Side-chain swaps in an antibody Fv against a DUF2007 protein

The target was the DUF2007 domain-containing protein from Candidatus Anoxychlamydiales bacterium.

Target sequence: MSEIVCIKIFIDKLKAEICKDYLSKEGIVSYLNSDDCGGLEPQMAIHGVKLMVNEEDSKRALALISDLETN

Starting Fv, numbered sequentially along each chain: VH: EVQLVESGGGVVQPGGSLRLSCAASGFTLRDYWMHWVRQAPGKGLEWVSVIGRSESTTYYADSVKGRFSISRDDSKNSLYLQMNSLRTEDTALYYCAKEGVEIDDGSEIPGDFLDVWGQGTTVTVSS VL: QSVLTQPPSASGTPGQRVTISCSGSSSNIGSFSVNWYQQLPGTAPKLLIYSNSNRPSGVPDRFSGSKSGTSASLAISGLQSEDEADYYCAADDSSNTYVFGGGTKLTVL

Backbone model:
Amino acid sequence: MSEIVCIKIFIDKLKAEICKDYLSKEGIVSYLNSDDCGGLEPQMAIHGVKLMVNEEDSKRALALISDLETN
Amino acid sequence: EVQLVESGGGVVQPGGSLRLSCAASGFTLRDYWMHWVRQAPGKGLEWVSVIGRSESTTYYADSVKGRFSISRDDSKNSLYLQMNSLRTEDTALYYCAKEGVEIDDGSEIPGDFLDVWGQGTTVTVSS
Amino acid sequence: QSVLTQPPSASGTPGQRVTISCSGSSSNIGSFSVNWYQQLPGTAPKLLIYSNSNRPSGVPDRFSGSKSGTSASLAISGLQSEDEADYYCAADDSSNTYVFGGGTKLTVL
Repeated sequence: MSEIVCIKIFIDKLKAEICKDYLSKEGIVSYLNSDDCGGLEPQMAIHGVKLMVNEEDSKRALALISDLETN
Repeated sequence: EVQLVESGGGVVQPGGSLRLSCAASGFTLRDYWMHWVRQAPGKGLEWVSVIGRSESTTYYADSVKGRFSISRDDSKNSLYLQMNSLRTEDTALYYCAKEGVEIDDGSEIPGDFLDVWGQGTTVTVSS
Repeated sequence: QSVLTQPPSASGTPGQRVTISCSGSSSNIGSFSVNWYQQLPGTAPKLLIYSNSNRPSGVPDRFSGSKSGTSASLAISGLQSEDEADYYCAADDSSNTYVFGGGTKLTVL
């Protein structure tokens, strides 16, 4: 089973979609999920949007997102 | 008391095989990427292989690709390195090492640093 | 041969500041964090600096790391005799491998 890991949690859905688009342009498939990484049930609007990638992409994805967030 | 203990080293002729083991204690192996790193006598560190949390997520240094196979058995909390078609240049002290994680806003995020190392097991390939 | 280039040796006297350089490329240091490992004589390596500049618990603040472009630097201030060791830089690589520098033997005079 392919492992999918959370690399960042966003409160702002627009920022999450911008990061997803950026990863896509860099050739990394990513997913947005409102659930906790452990599969916890969403309960309120205060839950963040999780940016998820395949495990094999996690290192590069983290590096790319870190650069984006500093600008 | 987080610990990694390597075993299975020995003396073998070129073309032979060995299987190294790394027993983890004090943490759950399943949660972490695991590495093998070697050091030839009097030389520097050379990265050998990594396995992700998924058993199919494996990568190898070019020098060992096709000859070595990394694996894990999470039920035994153990990491393995199968070494086939051994060469004299494979002579080294072999370490296993655990990858660390970072905390971001209360969540564990994958790291890329080796925060726990074993003491190594010696492999000598000699005719 | 190492992918990351370090000087093979460095030296200083007690109390001095010493720096150890690490040079890579856009496929490693240029894209990924740099980590540093200390190997005291006859021992396994231990993590000294991670994520370019972070110190694990137990590492004194006289050890510091930095990264600029495709290069990284380890600085040791207030040099002490127990700092005599081999030092390695390391980073992920875009080929999904992990790469080490060739190591720097630090001598305290």

All structures and outcomes described here were predicted by computation, and none was tested experimentally.

The first variant carried heavy-chain Arg53Lys in CDR-H2. The arginine had formed a salt bridge with target Glu3 and a backbone hydrogen bond to target Glu55. On this prediction, the swap strengthened binding. Lysine kept the backbone bond and lay against both glutamates without the salt bridge, so a slimmer side chain may have mattered more than the charge pair. Lys53 entered the parent sequence, the best design so far and the basis for further swaps.

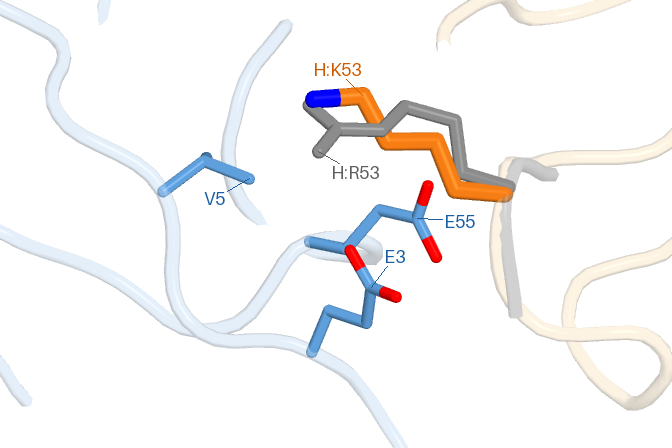
Heavy-chain Arg53Lys, with the old side chain in gray, the new one in orange, and target Glu3, Val5 and Glu55 in blue. The close-ups each come from a single predicted structure, whose polar contacts are dashed; the text follows the consensus of the predictions, so the two can differ.

Heavy-chain Ser107Val changed a CDR-H3 serine that had only grazed target Ile9 and Lys50. The modeled complex suggested tighter binding than with the parent sequence. Valine settled along the target strand at Cys6, Ile7, Lys8 and Ile9, probably covering nonpolar surface that the small, polar serine had left open. The swap was kept.

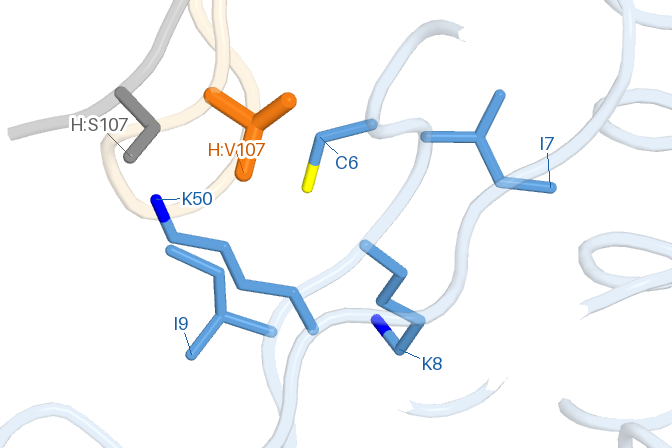
Heavy-chain Ser107Val with target Cys6 through Ile9 and Lys50.

Heavy-chain Val107Met then replaced that valine on the target strand with a longer, more flexible residue. Predicted affinity moved downward. Methionine touched the same residues, and heavy-chain Asp104 gained a salt bridge with target Lys8, so the contacts did not explain the loss. Holding a flexible chain still may have cost more. Valine stayed.

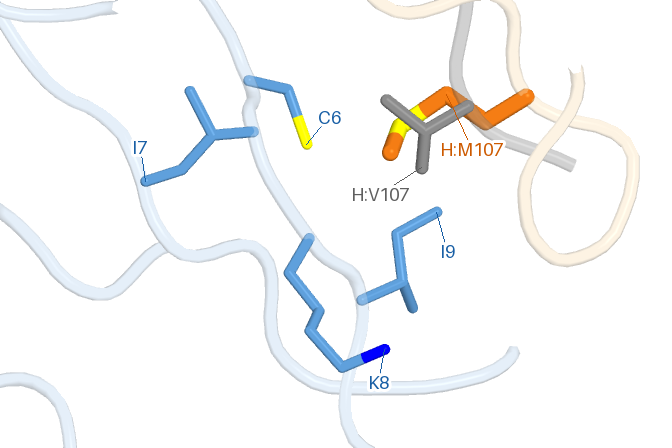
Heavy-chain Val107Met with target Cys6, Ile7, Lys8 and Ile9.

Heavy-chain Val107His put a polar ring in place of the same valine. This variant was predicted to bind more loosely than the parent sequence. Of the strand contacts, histidine retained only target Ile9, and heavy-chain Ile109 came away from target Leu62. The site appeared to prefer a compact nonpolar group, and valine again remained.

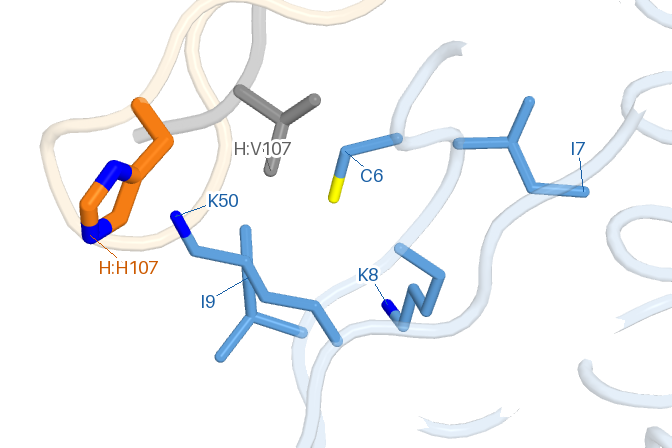
Heavy-chain Val107His with target Cys6 through Ile9 and Lys50.

Heavy-chain Gly52Lys added a long, charged side chain in CDR-H2, where glycine had made only faint contact with target Glu55. By this calculation, binding became far weaker, and the swap was dropped. The variant could not be placed reliably on the target, leaving its contacts unknown. There may have been no room for lysine, despite the opposite charge nearby.

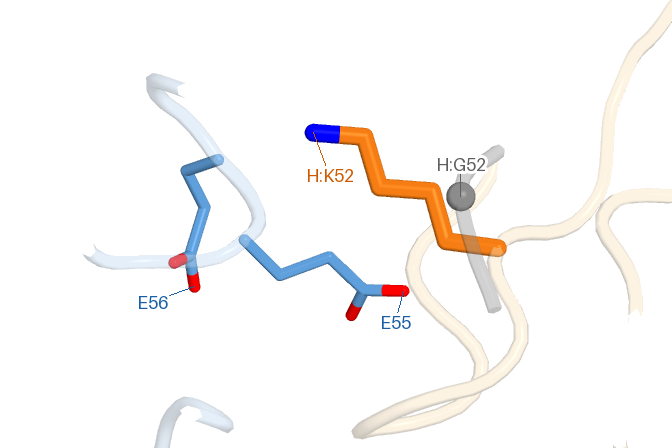
Heavy-chain Gly52Lys with target Glu55 and Glu56.

Heavy-chain Ser54Asp altered a CDR-H2 serine that had hydrogen-bonded to the backbone of target Met1 and made a backbone hydrogen bond to target Glu55. Modeling indicated a large loss of binding. No dependable arrangement of the complex emerged, though repulsion between the aspartate and target Glu3 and Glu55 was a plausible cause. Serine was retained.

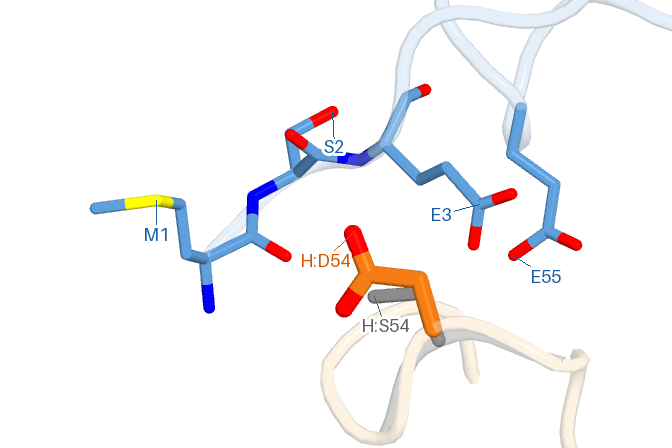
Heavy-chain Ser54Asp, laid onto the earlier design's pose, with target Met1, Ser2, Glu3 and Glu55.

Light-chain Asp92Trp replaced a CDR-L3 aspartate that had formed a salt bridge with target Lys59. The computed affinity rose. Tryptophan rested against that lysine, whose long hydrocarbon stem suits an aromatic face. Heavy-chain Glu99 already supplied a countercharge, so covering the lysine was probably worth more than offering it another acid. Trp92 joined the parent sequence.

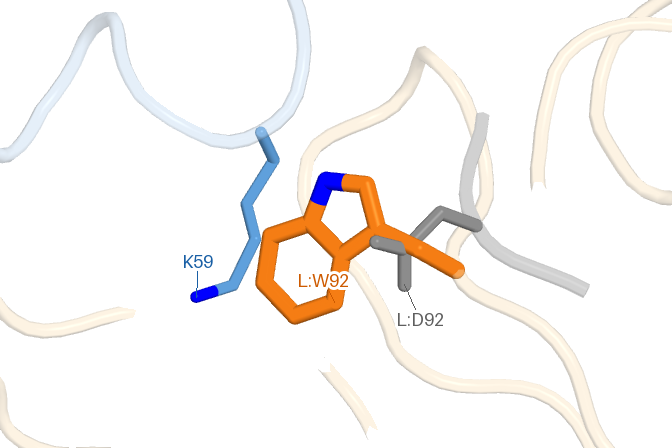
Light-chain Asp92Trp with target Lys59.

Heavy-chain Thr57Tyr enlarged a CDR-H2 residue that had hydrogen-bonded to target Glu55 and pressed against both it and target Glu56. The variant was expected to bind much more loosely and was set aside. Tyrosine touched only Glu56, although heavy-chain Lys53 gained contact with target Glu55. The ring likely carried its hydroxyl too far out to reproduce the threonine's hydrogen bond.

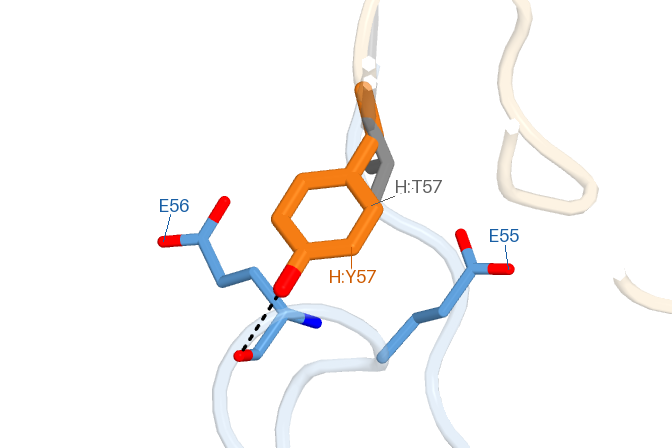
Heavy-chain Thr57Tyr with target Glu55 and Glu56.

Heavy-chain Ile109Tyr changed a CDR-H3 residue nestled among target Cys6, Ile7 and Leu62. The prediction was for weaker binding. Tyrosine kept Cys6 and Ile7 but traded Leu62 for target Lys8, while heavy-chain Val107 lost contact with target Cys6. The larger ring seemed to fit poorly between strand and helix and to disturb its neighbor. Isoleucine stayed.

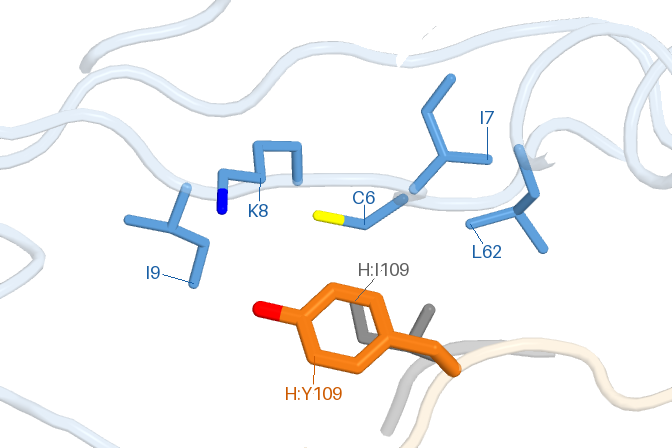
Heavy-chain Ile109Tyr with target Cys6 through Ile9 and Leu62.

Heavy-chain Ser54Asp was tried again, now in a parent sequence containing light-chain Trp92, where the serine still bonded to target Met1 and Glu55. The modeled complex pointed to looser binding, and the swap was not kept. Aspartate bonded to the backbone of target Ser2 and preserved the backbone bond to target Glu55, but brought its own negative charge close to that glutamate. Heavy-chain Thr57 lost its hold on target Glu55, while heavy-chain Lys53 gained contact there and a salt bridge with target Glu3. Repulsion probably outweighed those gains.

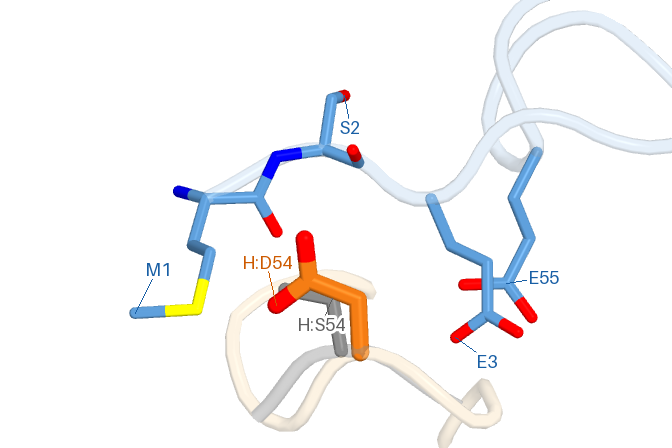
Heavy-chain Ser54Asp with target Met1, Ser2, Glu3 and Glu55.

Heavy-chain Glu108Leu removed a charge from a CDR-H3 position that had merely brushed target Cys6. Predicted affinity stayed about level. Leucine was just as peripheral, which likely explained the tolerance. Elsewhere, heavy-chain Asp104 met target Ile9 and heavy-chain Ile109 left target Leu62. The parent sequence was unchanged.

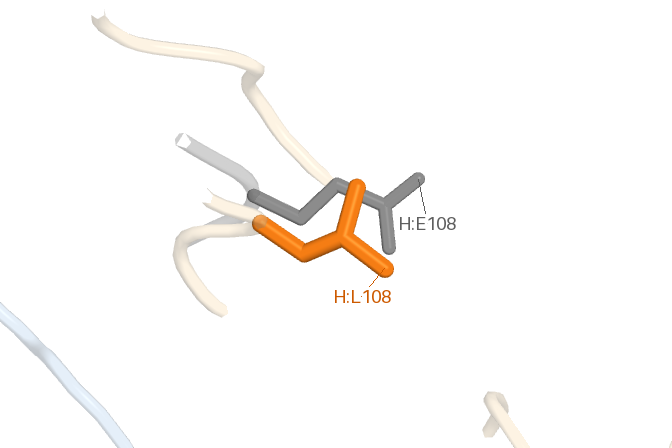
Heavy-chain Glu108Leu, with no target residue close enough to be drawn.

Heavy-chain Asp112Ser trimmed a CDR-H3 residue that had leaned on target Lys59. This variant was predicted to bind much like the parent sequence and was not adopted. Serine hardly reached the lysine, suggesting that the aspartate's contact had contributed little.

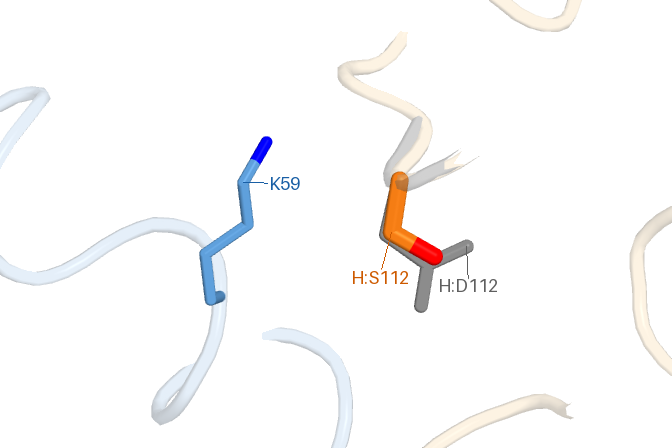
Heavy-chain Asp112Ser with target Lys59.

Heavy-chain Asp105Lys reversed a CDR-H3 charge that had been in marginal contact with target Ile9. On this prediction, binding was essentially no different. Lysine lay against target Ile9 and Ile11 and bonded to the Ile9 backbone, as did heavy-chain Asp104. However, it also approached the like charge of target Lys8, and heavy-chain Ile109 lost target Leu62. Gains and penalties may have canceled, and aspartate remained.

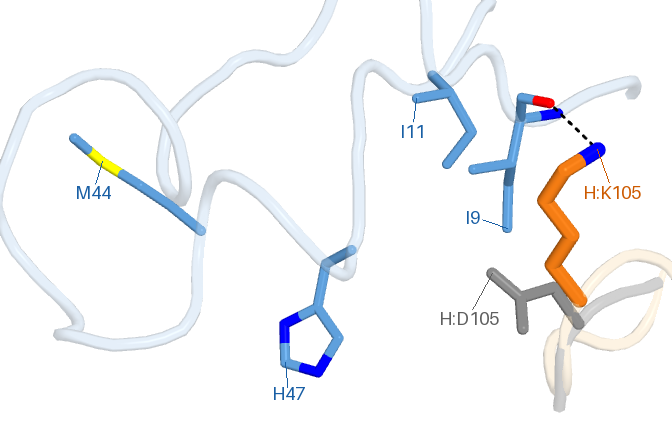
Heavy-chain Asp105Lys with target Ile9, Ile11, Met44 and His47.

Heavy-chain Lys53Leu replaced the lysine that touched target Glu3 and made a backbone hydrogen bond to target Glu55. The model suggested no real change in binding. Leucine kept the bond and contacted both glutamates, while new hydrogen bonds linked heavy-chain Thr57 to target Glu56 and heavy-chain Asp104 to the target Ile9 backbone. A positive charge therefore seemed dispensable here, although lysine was retained.

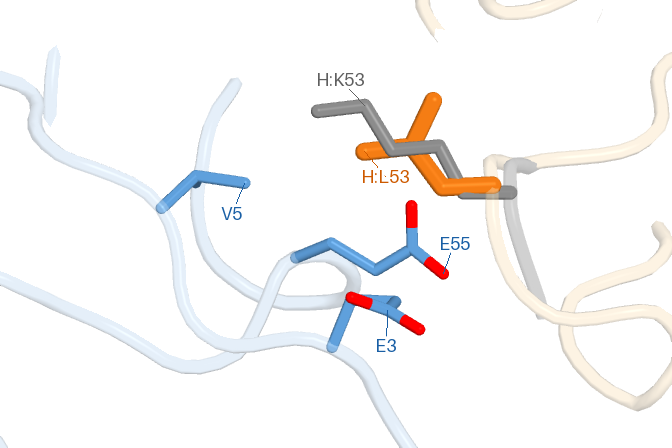
Heavy-chain Lys53Leu with target Glu3, Val5 and Glu55.

Heavy-chain Glu99Asp shortened the CDR-H3 acid that formed a salt bridge with target Lys59. Computed affinity fell, so glutamate stayed. The bridge survived, and heavy-chain Asp112 lost its contact with the lysine, a contact that had earlier appeared expendable. The contacts thus gave no clear explanation, though the shorter acid may have paired with poorer geometry.

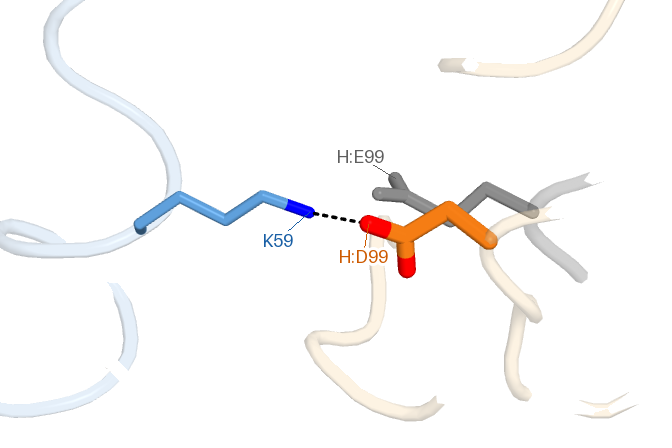
Heavy-chain Glu99Asp with target Lys59.

Heavy-chain Lys53Tyr put an aromatic ring where lysine had met target Glu3 and Glu55. The variant was expected to hold the target less tightly and was discarded. Tyrosine kept the backbone bond and touched target Glu3, Val5 and Glu55, and heavy-chain Ser54 gained a hydrogen bond to the last of these. However, heavy-chain Val107 and Pro110 lost contact with target Cys6 and Ser58, respectively. Since arginine had also fared worse than lysine, a broad, flat end group may have been unsuitable here.

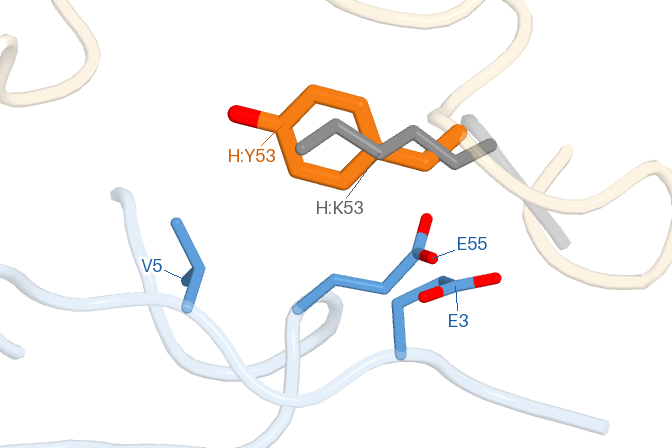
Heavy-chain Lys53Tyr with target Glu3, Val5 and Glu55.

Heavy-chain Gly106Val added a branched side chain at a CDR-H3 position with no lasting target contact. Predicted affinity showed no clear movement. Valine also found no steady partner, probably leaving it little to contribute, although heavy-chain Asp104 gained a hydrogen bond to the target Ile9 backbone. Glycine was kept.

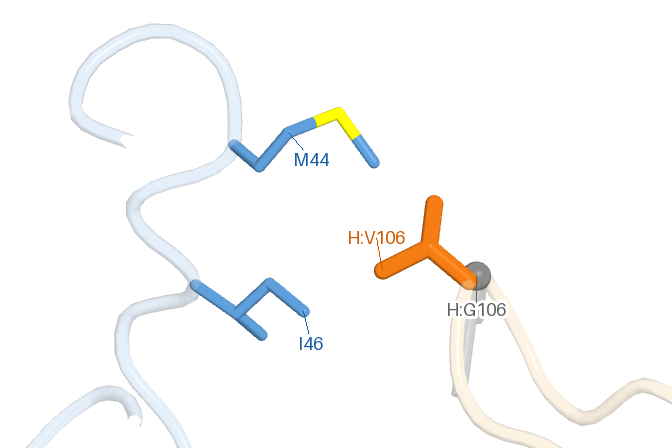
Heavy-chain Gly106Val with target Met44 and Ile46.

Heavy-chain Trp33Asp replaced a CDR-H1 tryptophan that had hydrogen-bonded to target Glu55 and lain against both it and target Lys59. This variant was predicted to bind far more loosely, and tryptophan stayed. No trustworthy model of its contacts was obtained. The swap presumably removed a hydrogen-bond donor and a broad packing surface while setting another acid beside target Glu55.

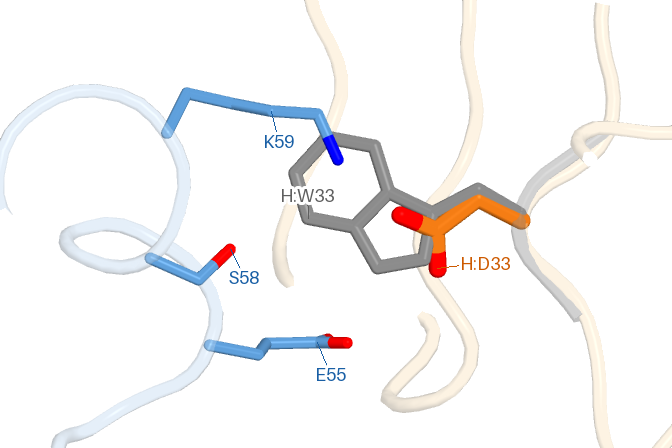
Heavy-chain Trp33Asp, laid onto the earlier design's pose, with target Glu55, Ser58 and Lys59.

The best design combined heavy-chain Arg53Lys and Ser107Val with light-chain Asp92Trp. It was predicted to bind far better than the starting Fv, and its interface was modeled with confidence.

Final sequence: VH: EVQLVESGGGVVQPGGSLRLSCAASGFTLRDYWMHWVRQAPGKGLEWVSVIGKSESTTYYADSVKGRFSISRDDSKNSLYLQMNSLRTEDTALYYCAKEGVEIDDGVEIPGDFLDVWGQGTTVTVSS VL: QSVLTQPPSASGTPGQRVTISCSGSSSNIGSFSVNWYQQLPGTAPKLLIYSNSNRPSGVPDRFSGSKSGTSASLAISGLQSEDEADYYCAAWDSSNTYVFGGGTKLTVL

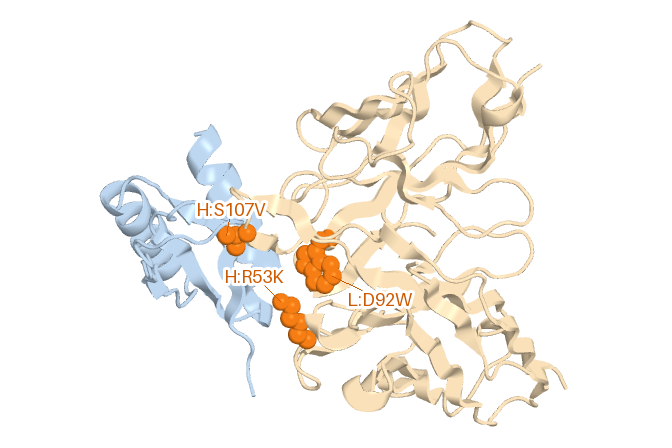
The whole final complex, with the target in pale blue, the binder in pale orange, and side chains that differ from the start as orange spheres.

The predictions favored a binder built around target Glu55, target Lys59 and an adjoining nonpolar patch. Glu55 called for hydrogen bonds from heavy-chain Trp33 and Thr57, supported by backbone bonds at heavy-chain positions 53 and 54. That loop did best with glycine at 52, lysine or leucine at 53, and serine at 54. Target Lys59 was best served by the full reach of heavy-chain Glu99, a backbone bond from heavy-chain Gly111, and aromatic cover from light-chain Phe32 and Trp92. The target strand from Val5 to Ile9, together with target Leu62, suited compact nonpolar residues, namely heavy-chain Val107, Ile109 and Pro110. The roles of Pro110, Gly111 and Phe32 rested on modeled contacts alone, since none was swapped.

Within the heavy chain, the predictions argued against acids at 33 and 54, lysine at 52, tyrosine at 53, 57 or 109, a shorter acid at 99, and methionine or histidine at 107. Heavy-chain positions 105, 106, 108 and 112 tolerated the swaps tried without benefiting. Overall, the predictions rewarded side chains of fitting size and shape more consistently than added salt bridges or extra contacts.